Researcher: The target is a DUF190 domain-containing protein from Acidobacteriota: MKLMVIFLAETETHGDIPLYEALVRKLNQKGVQGASVMRGVMGFGKDHHVHRGRLFGVSDDRPVMIVAADSEENLRNVVPSLRKLAPSAPILLMDAEQL

The starting design is a 94-residue minibinder: GPMPTFVDLEEYADLDVNDPEQVRDFYKEVIRGALKELGGSDSPEEYDRIMSDAFFLAMFFLEDKGLDFSSGIDPNALSRKPFKALFDEVRAEQ

A model of the two together, with the target as the first chain:
């Protein structure tokens, strides 16, 4: 069992669709057991710009984390499809034990 | 398990994404399959789920055939609003 973790910005898009939605839909299409999207309070990436939300509805580019759980084989098989949607987003695999 | 495909995708293996008529016919067939699954349901939640599933199935299939959804400029690459409009149009014809 592995956890896949994907980091991206909330404001990234695929066409006019939120990129995080396109990624979750792709994971579901490929039969991954489950996935969740979590909106970050704040964070930074390679540009070292710290991002966080705004009080008055002006979106600051908040981080988003997608977590999916499945076998290593199933998760690795979906990676090419995820890379087509998100060429540069970090994708990590971690060991996990399902109780 | 995998999501329903609403149509037999193998029948569209040779679909030409540069032919607007073939792309529009494909959208309509996906929508007809989705409407069959929706049945006579009045549930707004069921409508939204099935319409969204149909949209993403069609988008991913057409992207695999080379249709560009990422730039937003190809008129054959329907965004969500135009797809919903077509969905509602086909539904009204039933």
């Amino acid at each position: 069992m592995k956890l896949m973790v994907i980091f991206l910005a909330e404001t990234e898009t695929h066409g006019d669709i939120p990129l995080y939605e396109a990624l979750v839909r792709k994971l579901n299409q490929k039969g991954v057991q489950g996935a969740s999207v979590m909106r970050g309070v704040m964070g930074f990436g390679k540009d070292h710009h710290v991002h966080r939300g705004r009080l008055f509805g002006v979106s600051d580019d908040r981080p988003v984390m997608i977590v999916a759980a499945d076998s290593e084989e199933n998760l690795r098989n979906v990676v090419p499809s995820l890379r087509k949607l998100a060429p540069s987003a970090p994708i990590l695999l971690m060991d996990a034990e399902q109780l | 398990g995998p999501m329903p495909t609403f149509v037999d995708l193998e029948e569209y293996a040779d679909l030409d994404v540069n032919d607007p008529e073939q792309v529009r016919d494909f959208y309509k067939e996906v929508i007809r399959g989705a409407l069959k699954e929706l049945g006579g349901s009045d549930s707004p939640e069921e409508y939204d789920r099935i319409m969204s599933d149909a949209f993403f199935l069609a988008m991913f299939f057409l992207e695999d055939k080379g249709l560009d959804f990422s730039s937003g400029i190809d008129p054959n690459a329907l965004s969500r609003k135009p797809f919903k409009a077509l969905f509602d149009e086909v539904r009204a014809e039933q």

How does it sit?

Modeller: All structures and outcomes here are computed predictions, untested by experiment. The binder's second helix lays Phe55, Phe56 and Met59 around target Ile17, and Phe60 against target Arg25, Lys26 and Gln29. Binder Asp53 and Arg80 form salt bridges with target Arg25 and Glu21, respectively.

Researcher: Binder Phe56 touches target Ile17, Glu21 and Arg25, while Met59 touches target His14 and Ile17. Does F56W with M59N improve affinity?

Modeller: No, predicted affinity is far poorer, with no reliable placement. Tryptophan may crowd the site, or asparagine may cost hydrophobic packing.

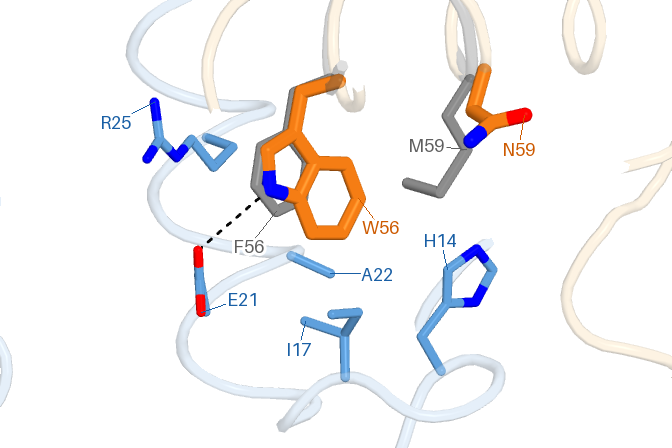
F56W and M59N, old side chains gray and new orange, with target His14, Ile17, Glu21 and Arg25 in blue. Only one of the repeated predictions is pictured each time, with dashes for its possible hydrogen bonds; only those that persist from model to model count as bonds in the text.

Researcher: Val90, in the binder's third helix, has no lasting target contact. What's the verdict on V90L?

Modeller: Favourable: predicted binding improves, making this the current lead. Leucine has no lasting contact either, so the interface doesn't explain the gain.

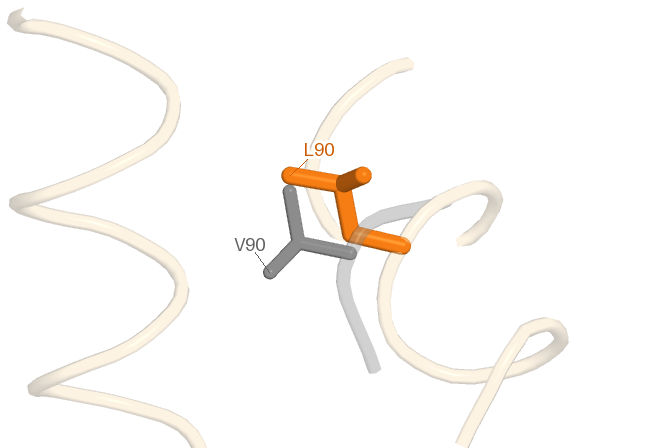
V90L, with no target residue close enough to draw.

Researcher: Binder Phe55 rests on target Ile17. Does F55N favour binding or disfavour it?

Modeller: It strongly disfavours predicted binding, leaving the binder's position uncertain. A small polar amide probably cannot cover that isoleucine as the ring does.

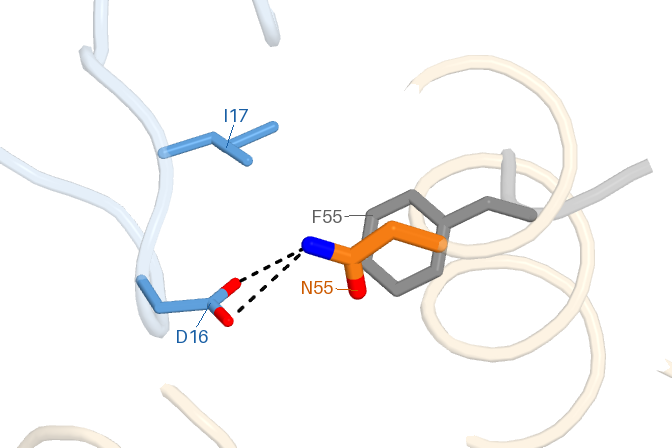
F55N beside target Asp16 and Ile17.

Researcher: Pro20, in the binder's first helix, has no steady target contact, while loop residue Phe69 hydrogen-bonds to target Gly15, backbone to backbone. Does P20A with F69T improve affinity?

Modeller: Yes, predicted affinity is better, and both join the current lead. Thr69 only grazes target His14, whose packing partner shifts from binder Glu63 to Ser70. At target Asp16, binder Arg80 gains a backbone hydrogen bond and Ser79 trades a hydrogen bond for packing. The loop may settle better, though neither change is isolated.

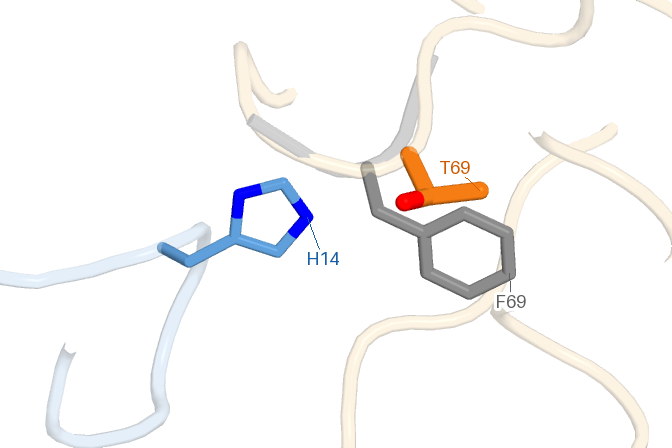
F69T beside target His14.

Researcher: Binder Ser52, on the second helix, brushes target Arg25; Leu57 on that helix and loop residue Thr5 lack steady target contacts. What's the verdict on T5E, S52D and L57Q?

Modeller: Unfavourable, with weaker predicted binding. Asp52 forms a salt bridge with target Arg25 but approaches negatively charged target Glu21, and some contacts with target Asp16 and Ile17 disappear. Any of the changes could be responsible.

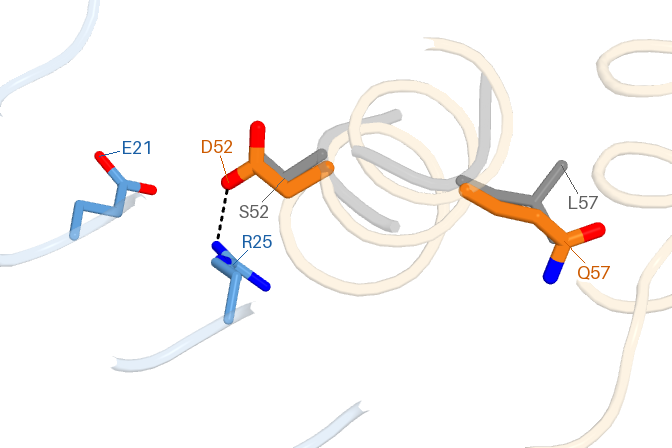
S52D and L57Q with target Glu21 and Arg25.

Researcher: Binder Phe60 lies against target Arg25, Lys26 and Gln29. Does F60L favour binding?

Modeller: It strongly disfavours it in the prediction. Leucine touches the same residues, and binder Asp64 gains salt bridges to target Lys26 and Lys30. Although binder Ser79 loses its packing on target Asp16, the contacts don't explain so large a drop.

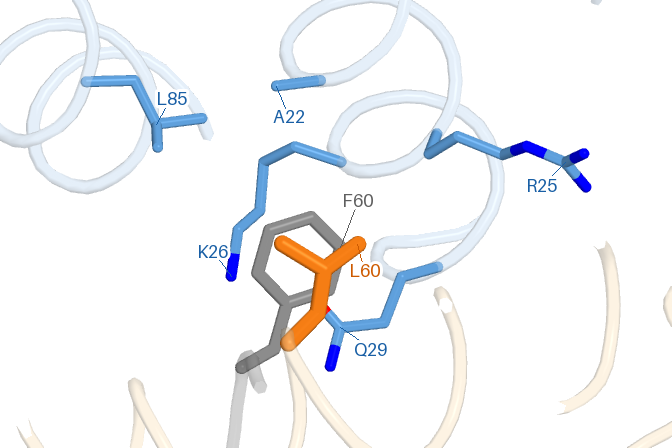
F60L among target Arg25, Lys26, Gln29 and Leu85.

Researcher: Binder loop residue Ser70 touches target His14 and bonds to target Gly15 through its backbone. Does pairing S70N with F60L beat the current lead's affinity?

Modeller: No, modelled affinity is far poorer, with no settled binding position. F60L alone may account for that, so the effect of S70N is unclear.

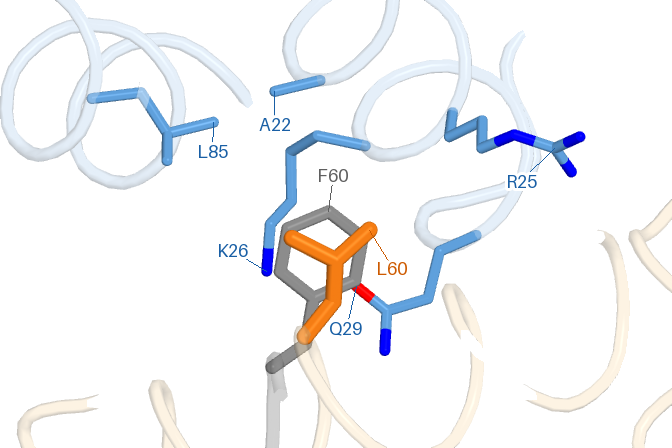
F60L facing target Arg25, Lys26 and Gln29.

Researcher: Binder Phe55 and Met59 both cover target Ile17. What's the verdict on F55Y with M59Q?

Modeller: Unfavourable, with much weaker predicted binding and no dependable pose. Both add polarity, which probably suits this hydrophobic patch poorly.

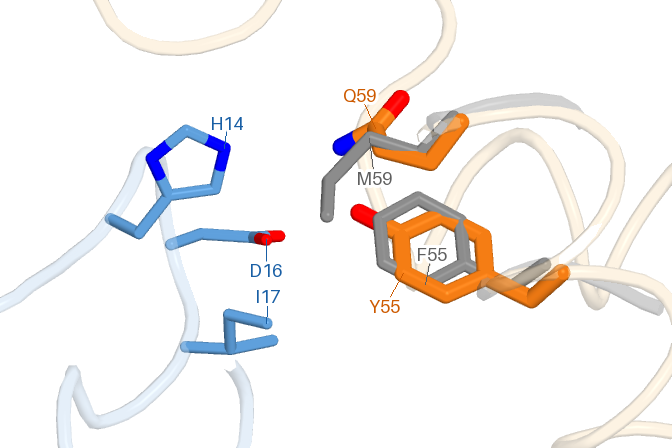
F55Y and M59Q near target His14, Asp16 and Ile17.

Researcher: Binder Phe56 spans target Ile17, Glu21 and Arg25, Glu63 hydrogen-bonds to target His14, and loop residue Ser79 meets target Asp16. Do F56Q, E63D and S79Q favour binding?

Modeller: They heavily disfavour computed binding, and no clear arrangement emerges. Losing the central ring is a plausible cause, but it isn't isolated.

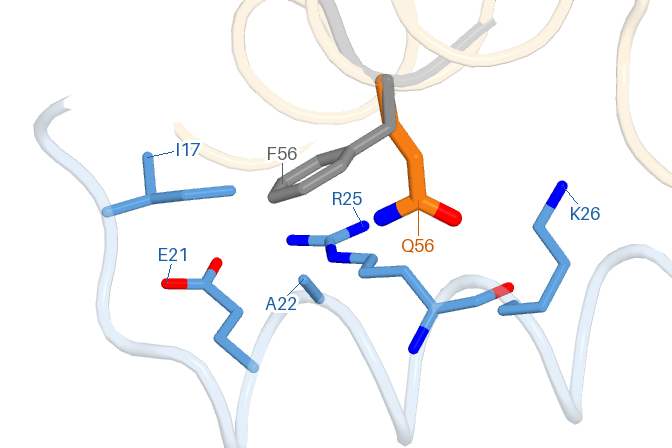
F56Q, overlaid on the earlier design's pose, with target Ile17, Glu21 and Arg25.

Researcher: Binder Asp53 pairs with target Arg25, Phe60 leans on that same arginine, and Ser79 touches target Asp16. Do D53L, F60W and S79D give better affinity?

Modeller: No, expected affinity is far poorer, and placement is uncertain. A lost salt bridge, a bulkier ring and repulsion from target Asp16 could each contribute.

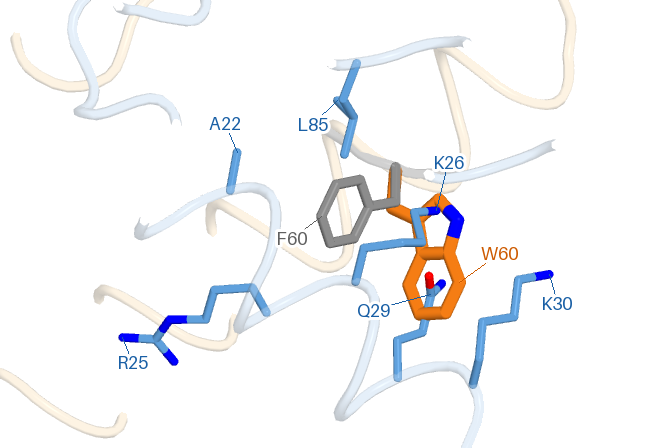
F60W, overlaid on the earlier design's pose, with target Arg25, Lys26 and Gln29.

Researcher: In the binder's loop, Thr69 grazes target His14 and Ile73 has no steady target contact. What's the verdict on T69F with I73G?

Modeller: Neutral. Predicted binding is about unchanged, and the current lead stays. Phe69 skims target His14 and Gly15, while binder Ser70 stops packing against that histidine. These side chains may matter little, or their effects may cancel.

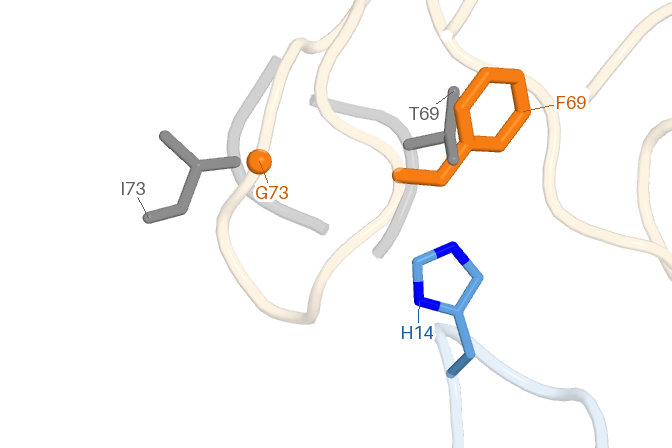
T69F and I73G with target His14.

Researcher: Binder Phe55 and Arg80 touch target Ile17. Arg80, on the third helix, also pairs with target Glu21, and Ser70 bonds to target Gly15. Do F55I, S70A and R80L favour binding?

Modeller: They strongly disfavour predicted binding. All those contacts vanish, though Leu80 keeps the backbone bond to target Asp16 and Ala70 still touches target His14. The combined loss of packing and polar bonds probably explains it.

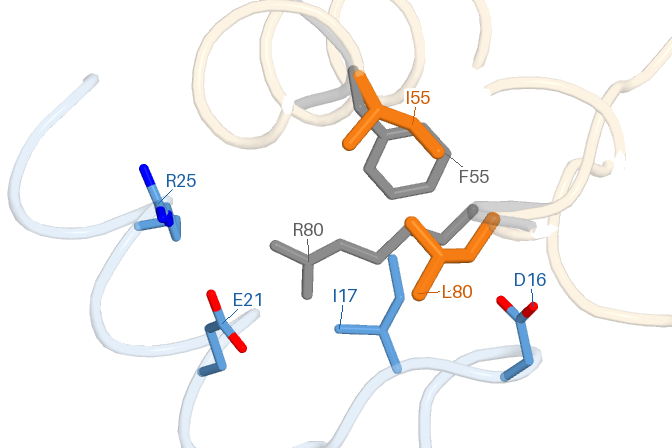
F55I and R80L with target Asp16, Ile17, Glu21 and Arg25.

Researcher: Does F60N, replacing the ring against target Arg25, Lys26 and Gln29, improve affinity?

Modeller: No, predicted affinity is about equal, so Phe60 stays. Asn60 hydrogen-bonds to target Lys26 and touches target Gln29, while binder Asp64 bonds to target Lys26, Gln29 and Lys30. The Asp64 salt bridges also appear with leucine, so the added hydrogen bonds may be what compensates for the ring.

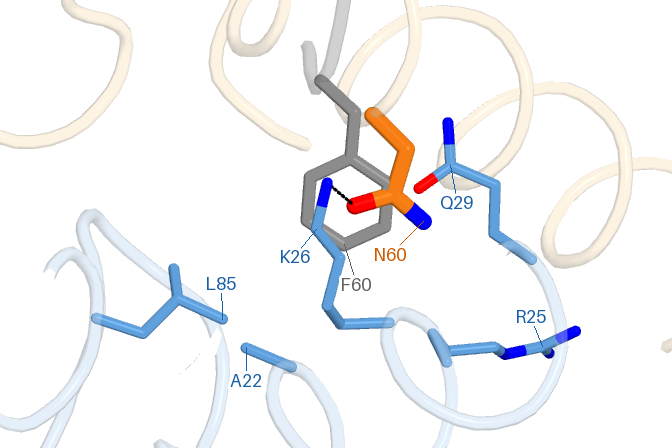
F60N among target Arg25, Lys26 and Gln29.

Researcher: What's the verdict on F60H with S70Y, replacing that same ring and the binder serine beside target His14 and Gly15?

Modeller: Unfavourable, with far weaker modelled binding and no trustworthy pose. Tyrosine may crowd the target loop, or histidine may substitute poorly for either phenylalanine or asparagine.

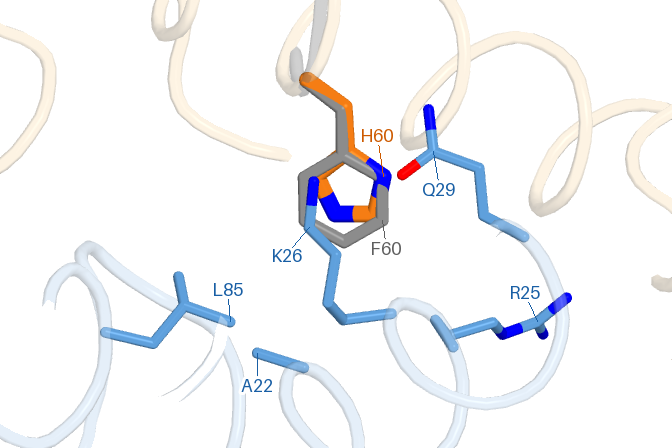
F60H, overlaid on the earlier design's pose, with target Arg25, Lys26 and Gln29.

Researcher: Binder Phe56 sits on target Ile17, Glu21 and Arg25, and Glu63 bonds to target His14. Does F56Y with E63G favour binding?

Modeller: The pair sharply disfavours predicted binding, leaving the complex unresolved. The added hydroxyl may be hard to bury, and glycine may loosen the second helix.

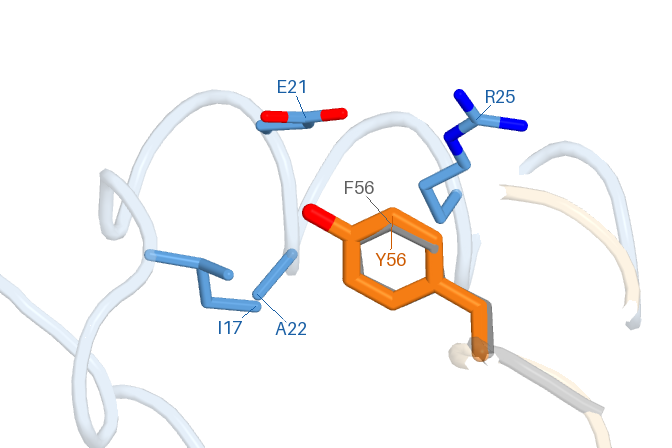
F56Y, overlaid on the earlier design's pose, with target Ile17, Glu21 and Arg25.

Researcher: Binder Phe55 touches target Ile17, Glu63 bonds to target His14, and third-helix Lys81 has a backbone hydrogen bond with target Asp16. Do F55Y, E63Y and K81L improve affinity?

Modeller: No, computed affinity is far poorer, without a reliable placement. Both mutants containing F55Y fare badly, which suggests its hydroxyl is unwelcome, though neither isolates it.

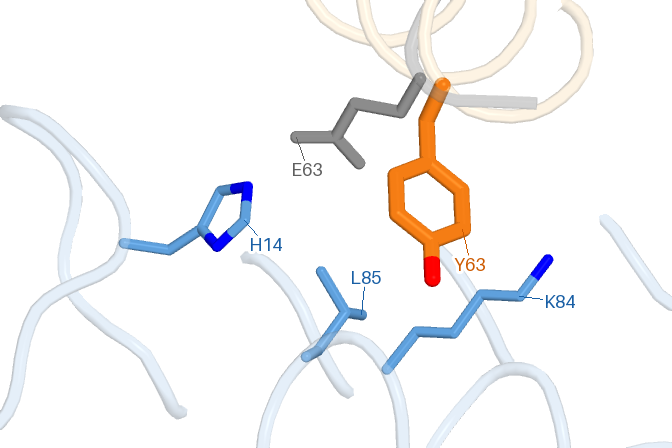
E63Y, overlaid on the earlier design's pose, with target His14, Lys84 and Leu85.

Researcher: Binder Ser52 brushes target Arg25, Glu63 bonds to target His14, and third-helix Pro82 grazes target Asp16. What's the verdict on S52D, E63D and P82Q?

Modeller: Favourable: predicted binding improves, and all three join the current lead. Asp52 pairs with target Arg25 despite nearby target Glu21. Asp63 makes a salt bridge and a backbone hydrogen bond with target Lys84, while binder Thr69 now bonds to target His14. Gln82 has no steady target contact. The new charge pairs may help, but S52D and E63D each also appear in a poorer mutant, so the credit belongs to the combination.

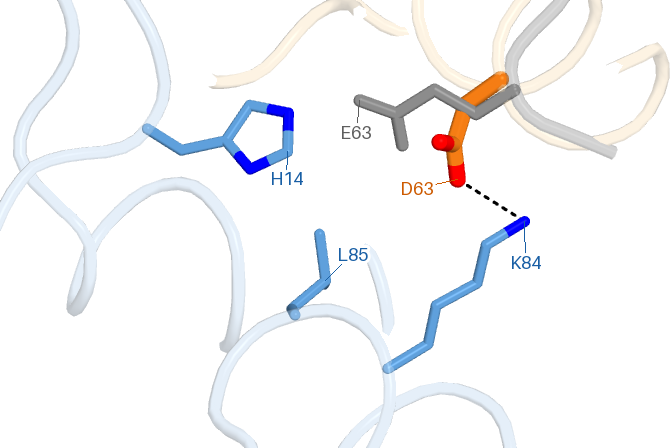
E63D with target His14, Lys84 and Leu85.

Researcher: Which design is best overall?

Modeller: The one carrying P20A, S52D, E63D, F69T, P82Q and V90L, predicted to bind far better than the start: GPMPTFVDLEEYADLDVNDAEQVRDFYKEVIRGALKELGGSDSPEEYDRIMDDAFFLAMFFLDDKGLDTSSGIDPNALSRKQFKALFDELRAEQ

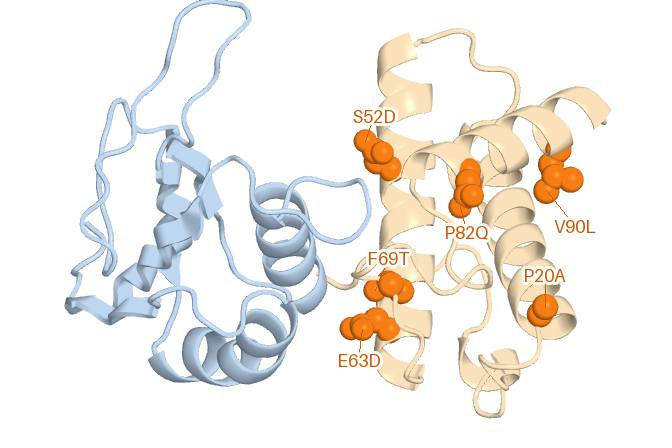
The final complex, target pale blue and binder pale orange, with side chains that differ from the start as orange spheres.

Researcher: What does this target want from a binder?

Modeller: The predictions favour hydrophobic cover for target Ile17 from binder Phe55, Phe56 and Met59. Every mutant altering them fares far worse, though only F55N is isolated. At binder position 60, phenylalanine packing and asparagine hydrogen bonding serve about equally.

Around that core, they favour complementary charges: binder Asp52 and Asp53 facing target Arg25, Asp63 facing target Lys84, and Arg80 facing target Glu21. Backbone hydrogen bonds with target Gly15 and Asp16, from binder Ser70, Arg80 and Lys81, complete the interface. The predictions argue against polar or bulkier replacements around target Ile17, leucine at binder position 60, and assuming that extra salt bridges guarantee a gain.